A leucine on one loop of our target, a VOC family protein from Micrococcaceae, sits where three aromatic side chains of a 117-residue nanobody meet. We mutate that nanobody and compare each variant with the best design so far. Nothing here is measured: structures and binding effects alike are model predictions.

Target: MAINEEAVQGLVKALGQGVDQVALLVEDLESSVELWTGLGISEWRIYTYSQNNIATPTYRGKPGEFEFRLALGGSSPQVELIQPLRGPSIYHDWIAEHGYGLHHLGFFVPSIEKSIEEFENAGLDVIQSGRGYGMDLDGGFAYVELPGSPLVLEAIEVPKRRRPSESL

Starting nanobody: QVQLVESGGGLVQAGDSLRLSCAASGRTFDLVFMGWFRQAPGKERERVASILIKTGSADYADSVKGRFTISRDNAKRTLYLQMNTLKPEDTAVYYCAAKDKSSKSYWGQGTQVTVSS

Predicted complex (target, then binder):
């Protein structure tokens, strides 16, 4: 049950240090945004993502066909609420085994491609990813599971210019 | 630096096929993905199809899945979009796009596809 030291070193290279995002899987995005607003989180940005607006989505090594809505609010850390829509996805896998709730910790990285390379060098499998979103196609994300633990970590290259927020 | 030049657009009738080409030049070995995007008058640009360079994995928008095929010829450094069973709603300017490992994006000038009913 001890975490492999080589995996930890690979994670540090891929993610840096510090946690930038805490993410939850939710059944209903609107009521969850209302709840977290009541808890003091504000300035929500809302996006729907799928293969229609992510250039290269992947799920467990295959082309991804997942769809989900998300809400991003607050900072230090950012709170992400994810309502999965179409699967398969790691969100659906998680909900089937654990239910809704806390899902992953996110780390903002300067280059998703460098982070993915470091995950691979460390022998960590990217279980879901996406590249090519945002106004300049520079958004990217990649998820890994920590070996021997049900801990999901995400590297996130934040697009410099996001699309306009959707309405709830 | 990467330069992208599209060709193959034109006027066709509904049900016809058309093949678009995108010639890539410059430092193309650093590319992460290439893809086709389209924009109709008064609408936002949307992703049509893309291919991940490292694996060859292709992905498609729902509206074109089963009708369009993206492919790449590495030797010629050319990206293709085979568009079958064209519909009037496929009418748009089609753009070739790419992203490199430094997150810089590159766009072609676009090629018009018009599908008459």
């Amino acid at each position: 049950m001890a975490i492999n030291e080589e995996a930890v070193q690979g994670l540090v290279k891929a993610l840096g240090q510090g946690v930038d995002q805490v993410a939850l899987l939710v059944e209903d995005l609107e009521s969850s945004v209302e709840l977290w607003t009541g808890l003091g989180i504000s300035e929500w940005r809302i996006y729907t993502y799928s293969q229609n607006n992510i250039a290269t989505p992947t799920y467990r090594g295959k082309p991804g066909e997942f769809e989900f809505r998300l809400a991003l609010g607050g900072s230090s850390p950012q709170v992400e609420l994810i309502q999965p829509l179409r699967g398969p996805s790691i969100y659906h896998d998680w909900i089937a085994e654990h239910g809704y709730g806390l899902h992953h910790l996110g780390f903002f990285v300067p280059s998703i491609e460098k982070s993915i390379e470091e995950f691979e060098n460390a022998g960590l499998d990217v279980i879901q990813s996406g590249r090519g979103y945002g106004m300049d196609l520079d958004g990217g994300f990649a998820y890994v599971e920590l070996p021997g633990s049900p801990l999901v970590l995400e590297a996130i290259e934040v697009p410099k210019r996001r699309r306009p927020s959707e309405s709830l | 630096q990467v330069q992208l030049v599209e060709s193959g657009g034109g006027l066709v009738q509904a049900g016809d096929s058309l093949r678009l080409s995108c010639a890539a030049s410059g430092r193309t070995f650093d590319l992460v993905f290439m893809g086709w995007f389209r924009q109709a008058p008064g609408k936002e640009r949307e992703r049509v199809a893309s291919i991940l360079i490292k694996t060859g994995s292709a992905d498609y928008a729902d509206s074109v899945k089963g009708r369009f095929t993206i492919s790449r010829d590495n030797a010629k450094r050319t990206l293709y979009l085979q568009m079958n069973t064209l519909k009037p709603e496929d009418t748009a300017v089609y753009y070739c796009a790419a992203k490199d490992k430094s997150s810089k994006s590159y766009w072609g000038q676009g090629t018009q596809v018009t599908v008459s009913s």

Numbering is sequential along each chain, with no antibody scheme applied. The leucine is the target's Leu137, and the aromatics are the binder's Phe33, Phe37 and Trp107.

## An amide in CDR3

Would S103N outcompete the starting design?

Result: No, it would plausibly lose. The binder's Ser103 hydrogen-bonds to target Glu157, while the variant has no reliable pose. The longer asparagine may fit that spot poorly.

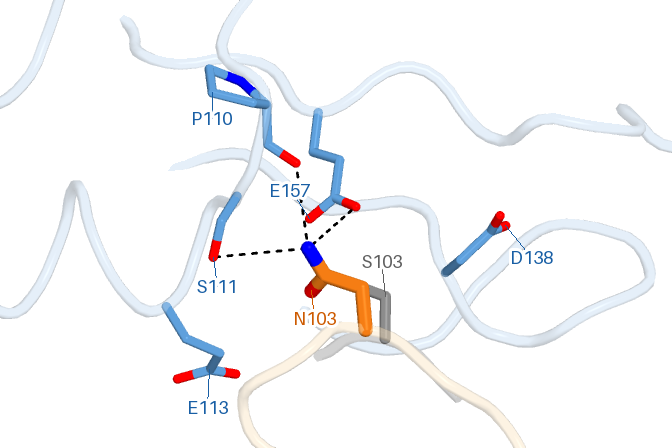
S103N near target Glu157 and Asp138, with the old side chain gray, the new one orange and target residues blue. Dashes in these pictures mark polar contacts in a single prediction; the text follows the consensus of the predictions, so the two can differ.

## Glutamine in CDR1

Is F33Q predicted to bind more strongly?

Result: No, it appears to bind far more weakly. The binder's Phe33 rests against target Ala55, Thr56, Arg131, Gly132 and Leu137. Flexible, polar glutamine probably cannot replace that broad ring, and the model finds no convincing placement.

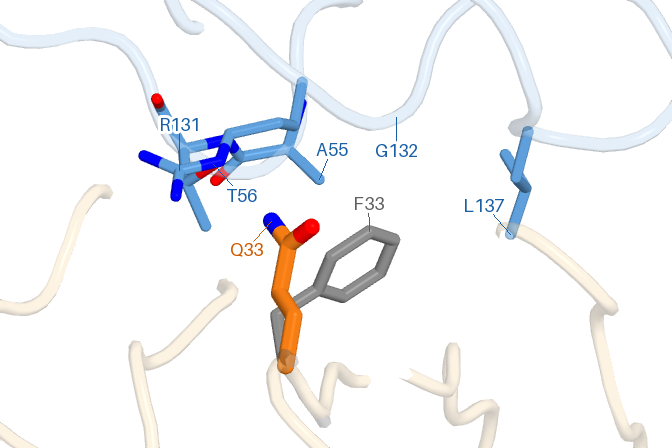
F33Q laid onto the earlier pose, near target Ala55, Arg131 and Leu137.

## Across the CDRs

Should we expect better or worse binding from F33Q, S57D and K99V together?

Result: Much worse, by prediction, with no dependable pose. The binder's Ser57 only grazes target Pro63, and its Lys99 brushes the Leu137 region. F33Q alone already loses heavily, so we learn little about its companions.

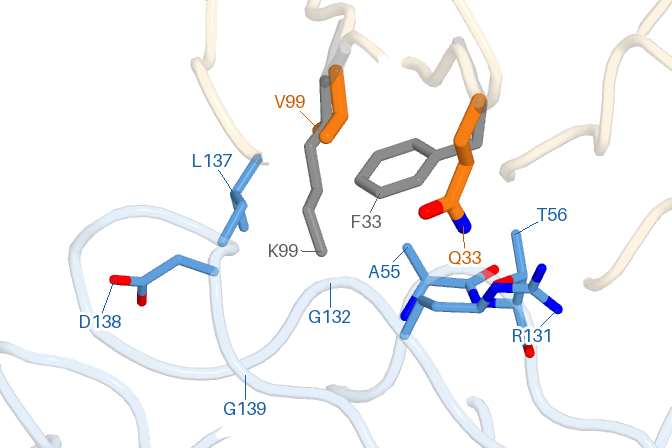
F33Q and K99V laid onto the earlier pose, near target Arg131, Leu137 and Asp138.

## Polar residues in CDR1 and CDR2

Would F29S, S57N and A58S outcompete the starting design?

Result: Yes, plausibly, and all three carry forward. The binder's Asn57 now packs against target Pro63, which serine hardly reached. Position 58 still only skims that proline, and neither residue at 29 makes steady contact. Asparagine's reach may help, but no variant isolates it.

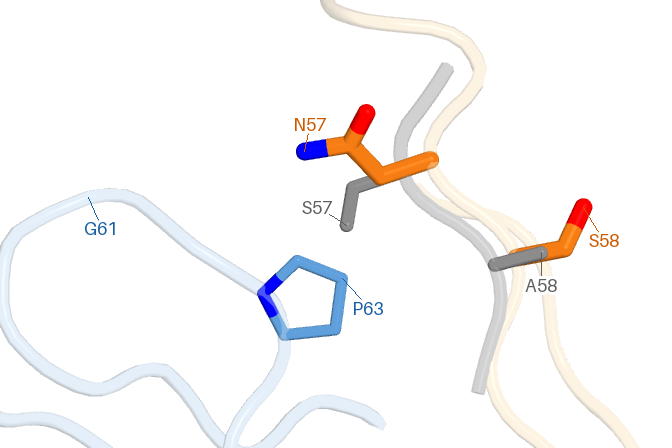
S57N and A58S beside target Gly61 and Pro63.

## A hydroxyl in CDR2

Is S50A predicted to bind more strongly than the best design so far?

Result: Yes, it appears far stronger, and Ala50 stays. It keeps the packing against target Ala55 but gives up serine's hydrogen bond to that backbone. Meanwhile, the binder's Asp59 leaves target Pro57 and sits near the like-charged Glu65. These contacts don't explain the gain; perhaps the hydroxyl costs more to bury than its bond repays.

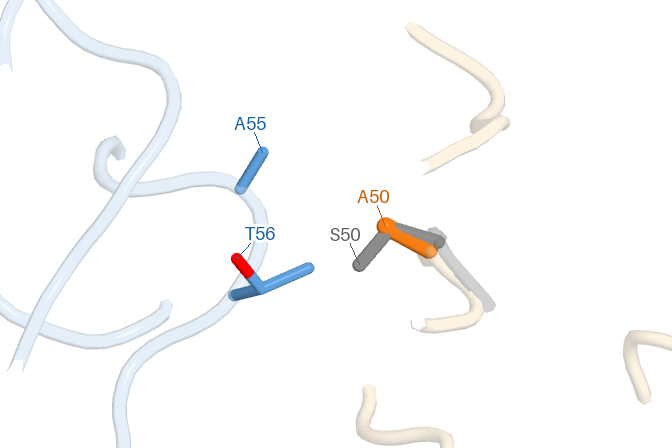
S50A beside target Ala55 and Thr56.

## An acid in CDR3

Suppose we are thinking of ordering S105D. Is it expected to bind better or worse than the best design so far?

Result: Much worse, according to the model. The binder's Ser105 hydrogen-bonds to the backbone of target Asp136. Aspartate cannot donate a side-chain hydrogen bond and brings negative charge to an acidic loop, which may be why no clear pose emerges.

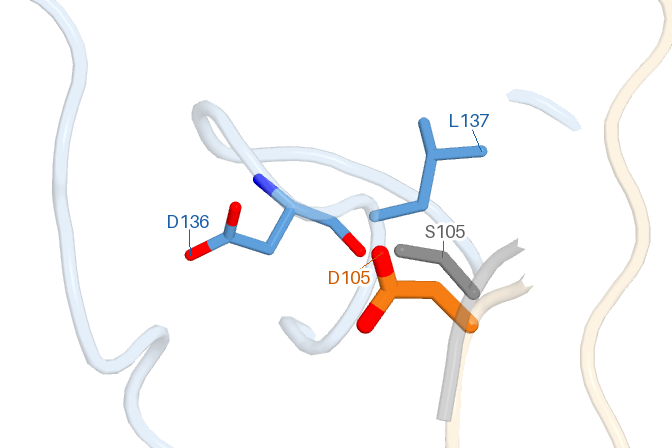
S105D beside target Asp136 and Leu137.

## Lysine in CDR2

Would L52K outcompete the best design so far?

Result: No, it would plausibly lose by a wide margin, and its placement is uncertain. The binder's Leu52 packs against target Thr56. Lysine trades that branched, nonpolar shape for a charge, possibly unwelcome near target Arg131.

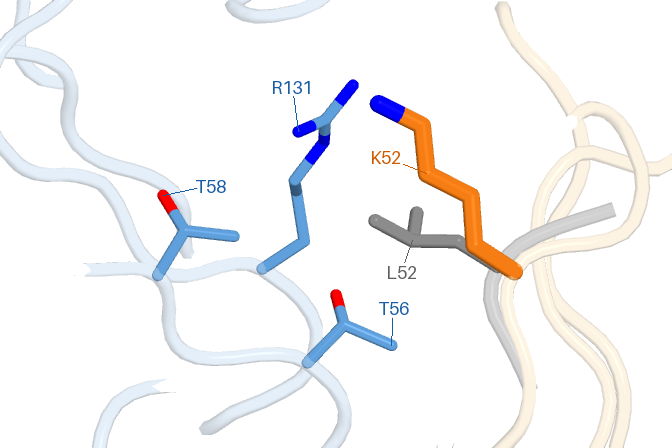
L52K laid onto the earlier pose, near target Thr56 and Arg131.

## Positions 33, 58 and 59

Is the F33V, S58Y, D59R variant predicted to bind more strongly?

Result: No, it appears far weaker, with no trustworthy pose. Arginine might suit target Glu65 better than the binder's Asp59 does, but it and tyrosine add bulk near target Pro63, while valine removes the Phe33 ring. The effects cannot be separated.

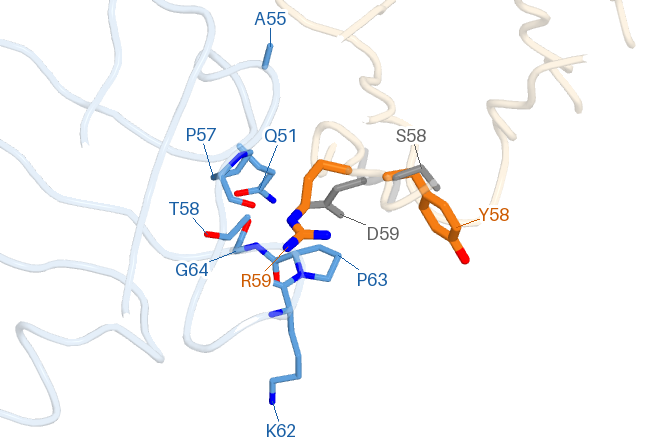
D59R and S58Y laid onto the earlier pose, near target Pro57 and Pro63.

## Serine at 59

Should we expect better or worse binding from D59S?

Result: Better; predicted binding improves, and Ser59 is kept. The binder's Asp59 lay against target Pro63, close to Glu65. Serine removes that like-charge pairing and hydrogen-bonds to the target's Ala55 backbone, both likely benefits. The binder's Arg47 and Ser103 also gain packing on target Ile54 and Asp138, respectively.

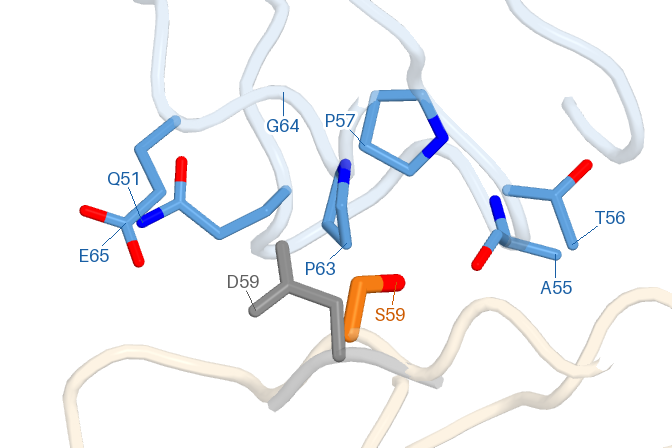
D59S among target Ala55, Pro63 and Glu65.

## Positions 33, 57 and 59

Would F33Y, N57H and S59L outcompete the best design so far?

Result: No, they would plausibly lose heavily, and the model cannot settle on a pose. Tyrosine adds a hydroxyl to the binder's closely surrounded ring. Histidine replaces Asn57, which by now hydrogen-bonds to the target's Gly61 backbone, and leucine removes Ser59's bonding hydroxyl. Any of these could matter.

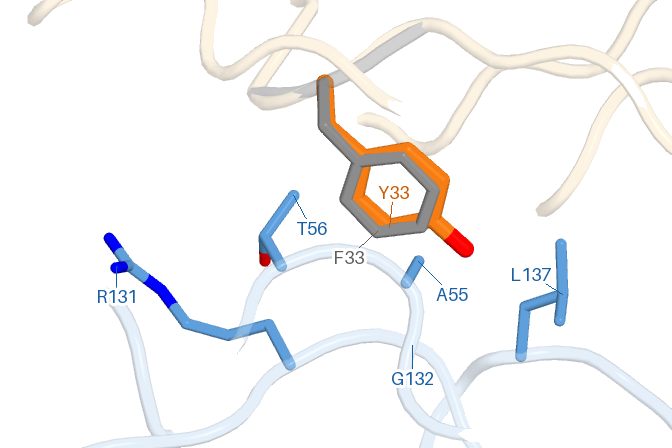
F33Y laid onto the earlier pose, near target Ala55, Gly132 and Leu137.

## Nonpolar side chains

Is the F33M, S58F, S105L variant predicted to bind more strongly?

Result: No, it appears much weaker. The binder's Met33 retains target Ala55 and Thr56 but loses Arg131, Gly132 and Leu137. Its Leu105 packs on target Asp136 and Leu137 without serine's hydrogen bond, and its Phe58 still scarcely meets Pro63. Nonpolar character alone seems insufficient, though no single mutation can be blamed.

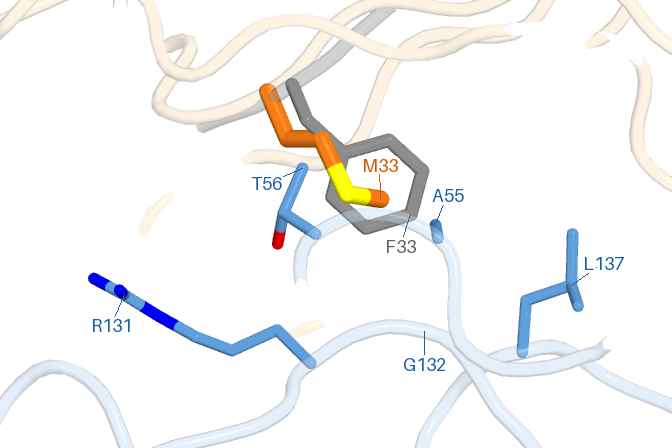
F33M among target Ala55, Thr56, Arg131 and Leu137.

## Glycine in CDR2

If we ordered L52G, should we expect it to bind better or worse than the best design so far?

Result: Much worse; predicted binding drops sharply. Glycine loses leucine's contact with target Thr56. The binder's Phe33 also loses target Arg131, and its Asn57 loses the bond to Gly61, suggesting that leucine supports its neighbours too.

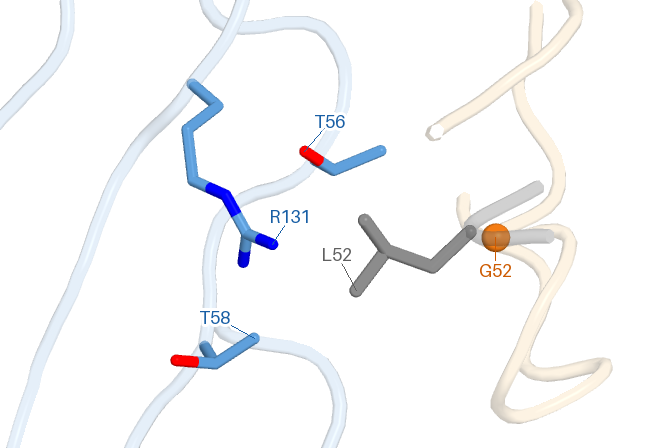
L52G near target Thr56, Thr58 and Arg131.

## Positions 59, 99 and 103

Would S59T, K99G and S103Y outcompete the best design so far?

Result: No, they would plausibly fall far behind. The binder's Thr59 keeps the bond to target Ala55 and adds packing on Pro57 and Pro63. Its Tyr103 swaps the hydrogen bond to target Glu157 for bonds to the Pro110 and Ser111 backbone, while Gly99 abandons lysine's light contacts. The CDR3 losses may outweigh the gains.

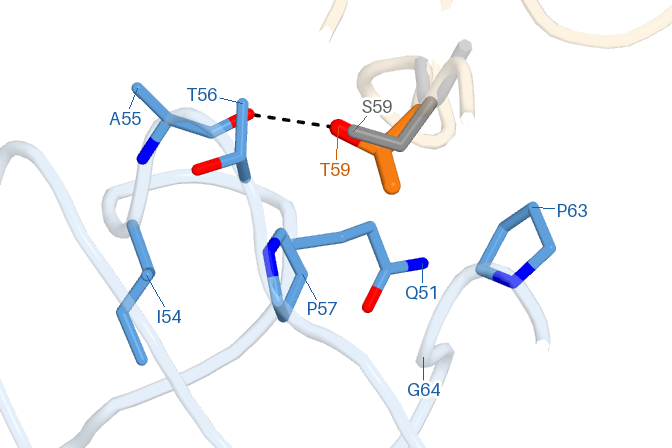
S59T among target Ala55, Pro57 and Pro63.

## Along CDR3

Is the A97G, S103T, S105G variant predicted to bind more strongly?

Result: No, it appears weaker. Binder position 97 still just brushes target Leu137, but Thr103 and Gly105 lose the serines' hydrogen bonds to target Glu157 and Asp136. A new salt bridge from the binder's Lys99 to Glu157 apparently cannot compensate, and two glycines may also loosen the loop.

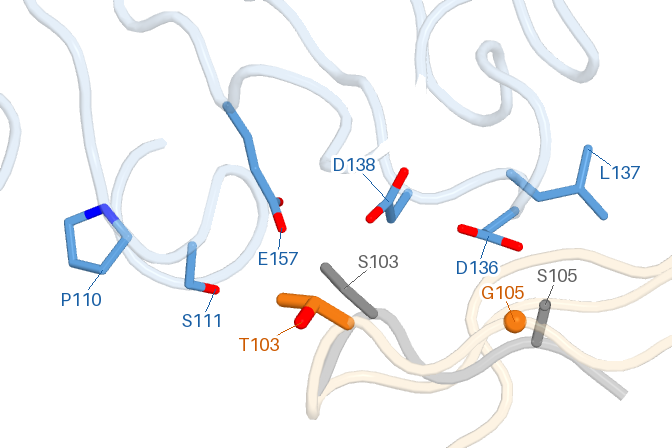
S103T and S105G near target Ser111, Asp136 and Glu157.

## Histidine in CDR2

Should we expect better or worse binding from L52H?

Result: Worse; predicted binding drops. Histidine keeps target Thr56 and reaches Arg131, but the binder's Asn57 loses its bond to target Gly61. A flat, polar ring seems an imperfect substitute for leucine, though less costly than lysine or glycine.

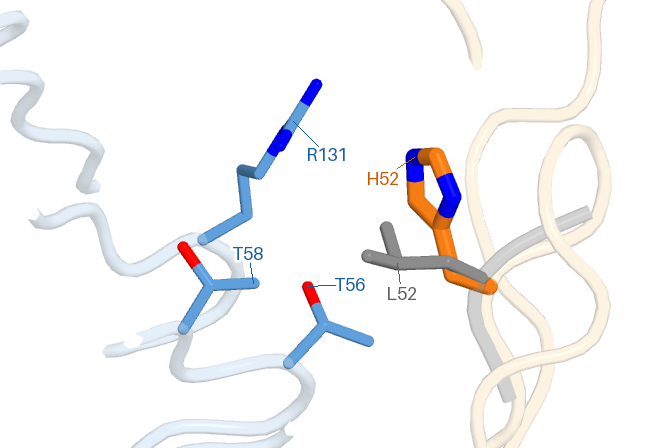
L52H near target Thr56 and Arg131.

## Glycine, amide and acid

Would F33G, N57Q and S59D outcompete the best design so far?

Result: No, they would plausibly lose by a wide margin, and no reliable pose is found. Glycine deletes the binder's Phe33 ring, glutamine lengthens the amide facing target Gly61, and aspartate restores the charge once near target Glu65. Each is a possible cause.

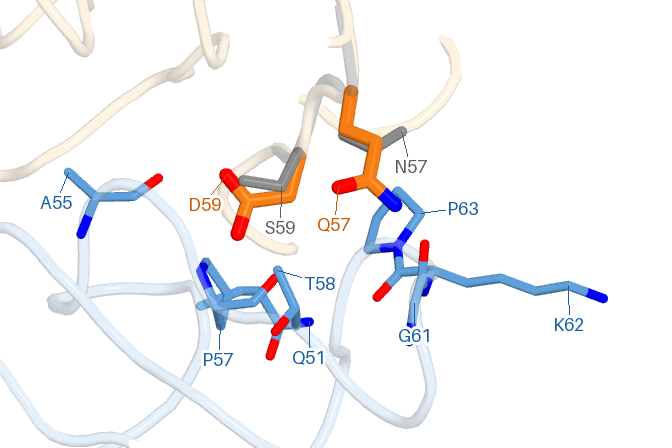
S59D and N57Q laid onto the earlier pose, near target Ala55, Gly61 and Pro63.

## Positions 33, 97 and 103

Is the F33I, A97Y, S103R variant predicted to bind more strongly?

Result: No, it appears far weaker, with its placement unresolved. Isoleucine lacks the binder's flat Phe33 ring, and tyrosine could crowd target Leu137. Arginine suits the charge of target Asp138 and Glu157 but may be too long for serine's place.

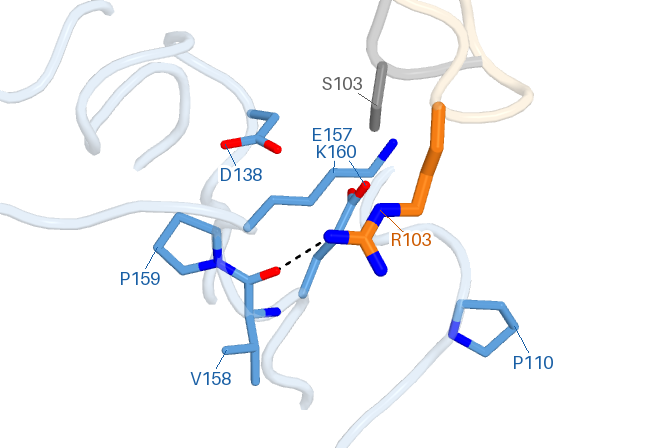
S103R near target Asp138 and Glu157.

## What the target wants

The best design overall carries F29S, S50A, S57N, A58S and D59S. It has a confidently modelled interface and is predicted to bind far better than the start.

Final nanobody: QVQLVESGGGLVQAGDSLRLSCAASGRTSDLVFMGWFRQAPGKERERVAAILIKTGNSSYADSVKGRFTISRDNAKRTLYLQMNTLKPEDTAVYYCAAKDKSSKSYWGQGTQVTVSS

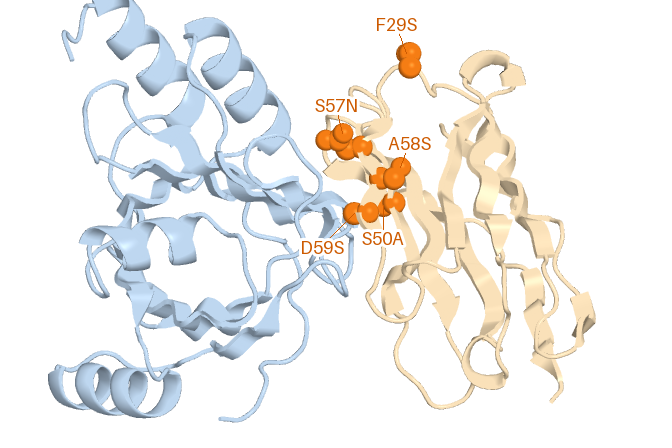
The final complex, with the target pale blue, the binder pale orange and side chains that differ from the start as orange spheres.

The predictions favor phenylalanine at binder position 33, spanning target Ala55 to Leu137, and leucine at 52 against target Thr56. They prefer small residues facing target Ala55: alanine at 50 and a hydrogen-bonding serine at 59. Asn57 fits target Gly61 and Pro63, though its own contribution is unproven. In CDR3, they favor serines at 103 and 105, bonding to target Glu157 and the Asp136 backbone.

The framework contributes too, although it goes unmutated. The binder's Phe37 and Trp107 cover target Leu137, Arg47 bonds to the backbone around target Ile54, and Asp62 and Lys65 pair with target Arg86 and Glu65.

The predictions argue against aspartate at binder positions 59 and 105, near the target's acids, and against replacing Phe33, Leu52 or Ser103, even when the substitute offers new contacts.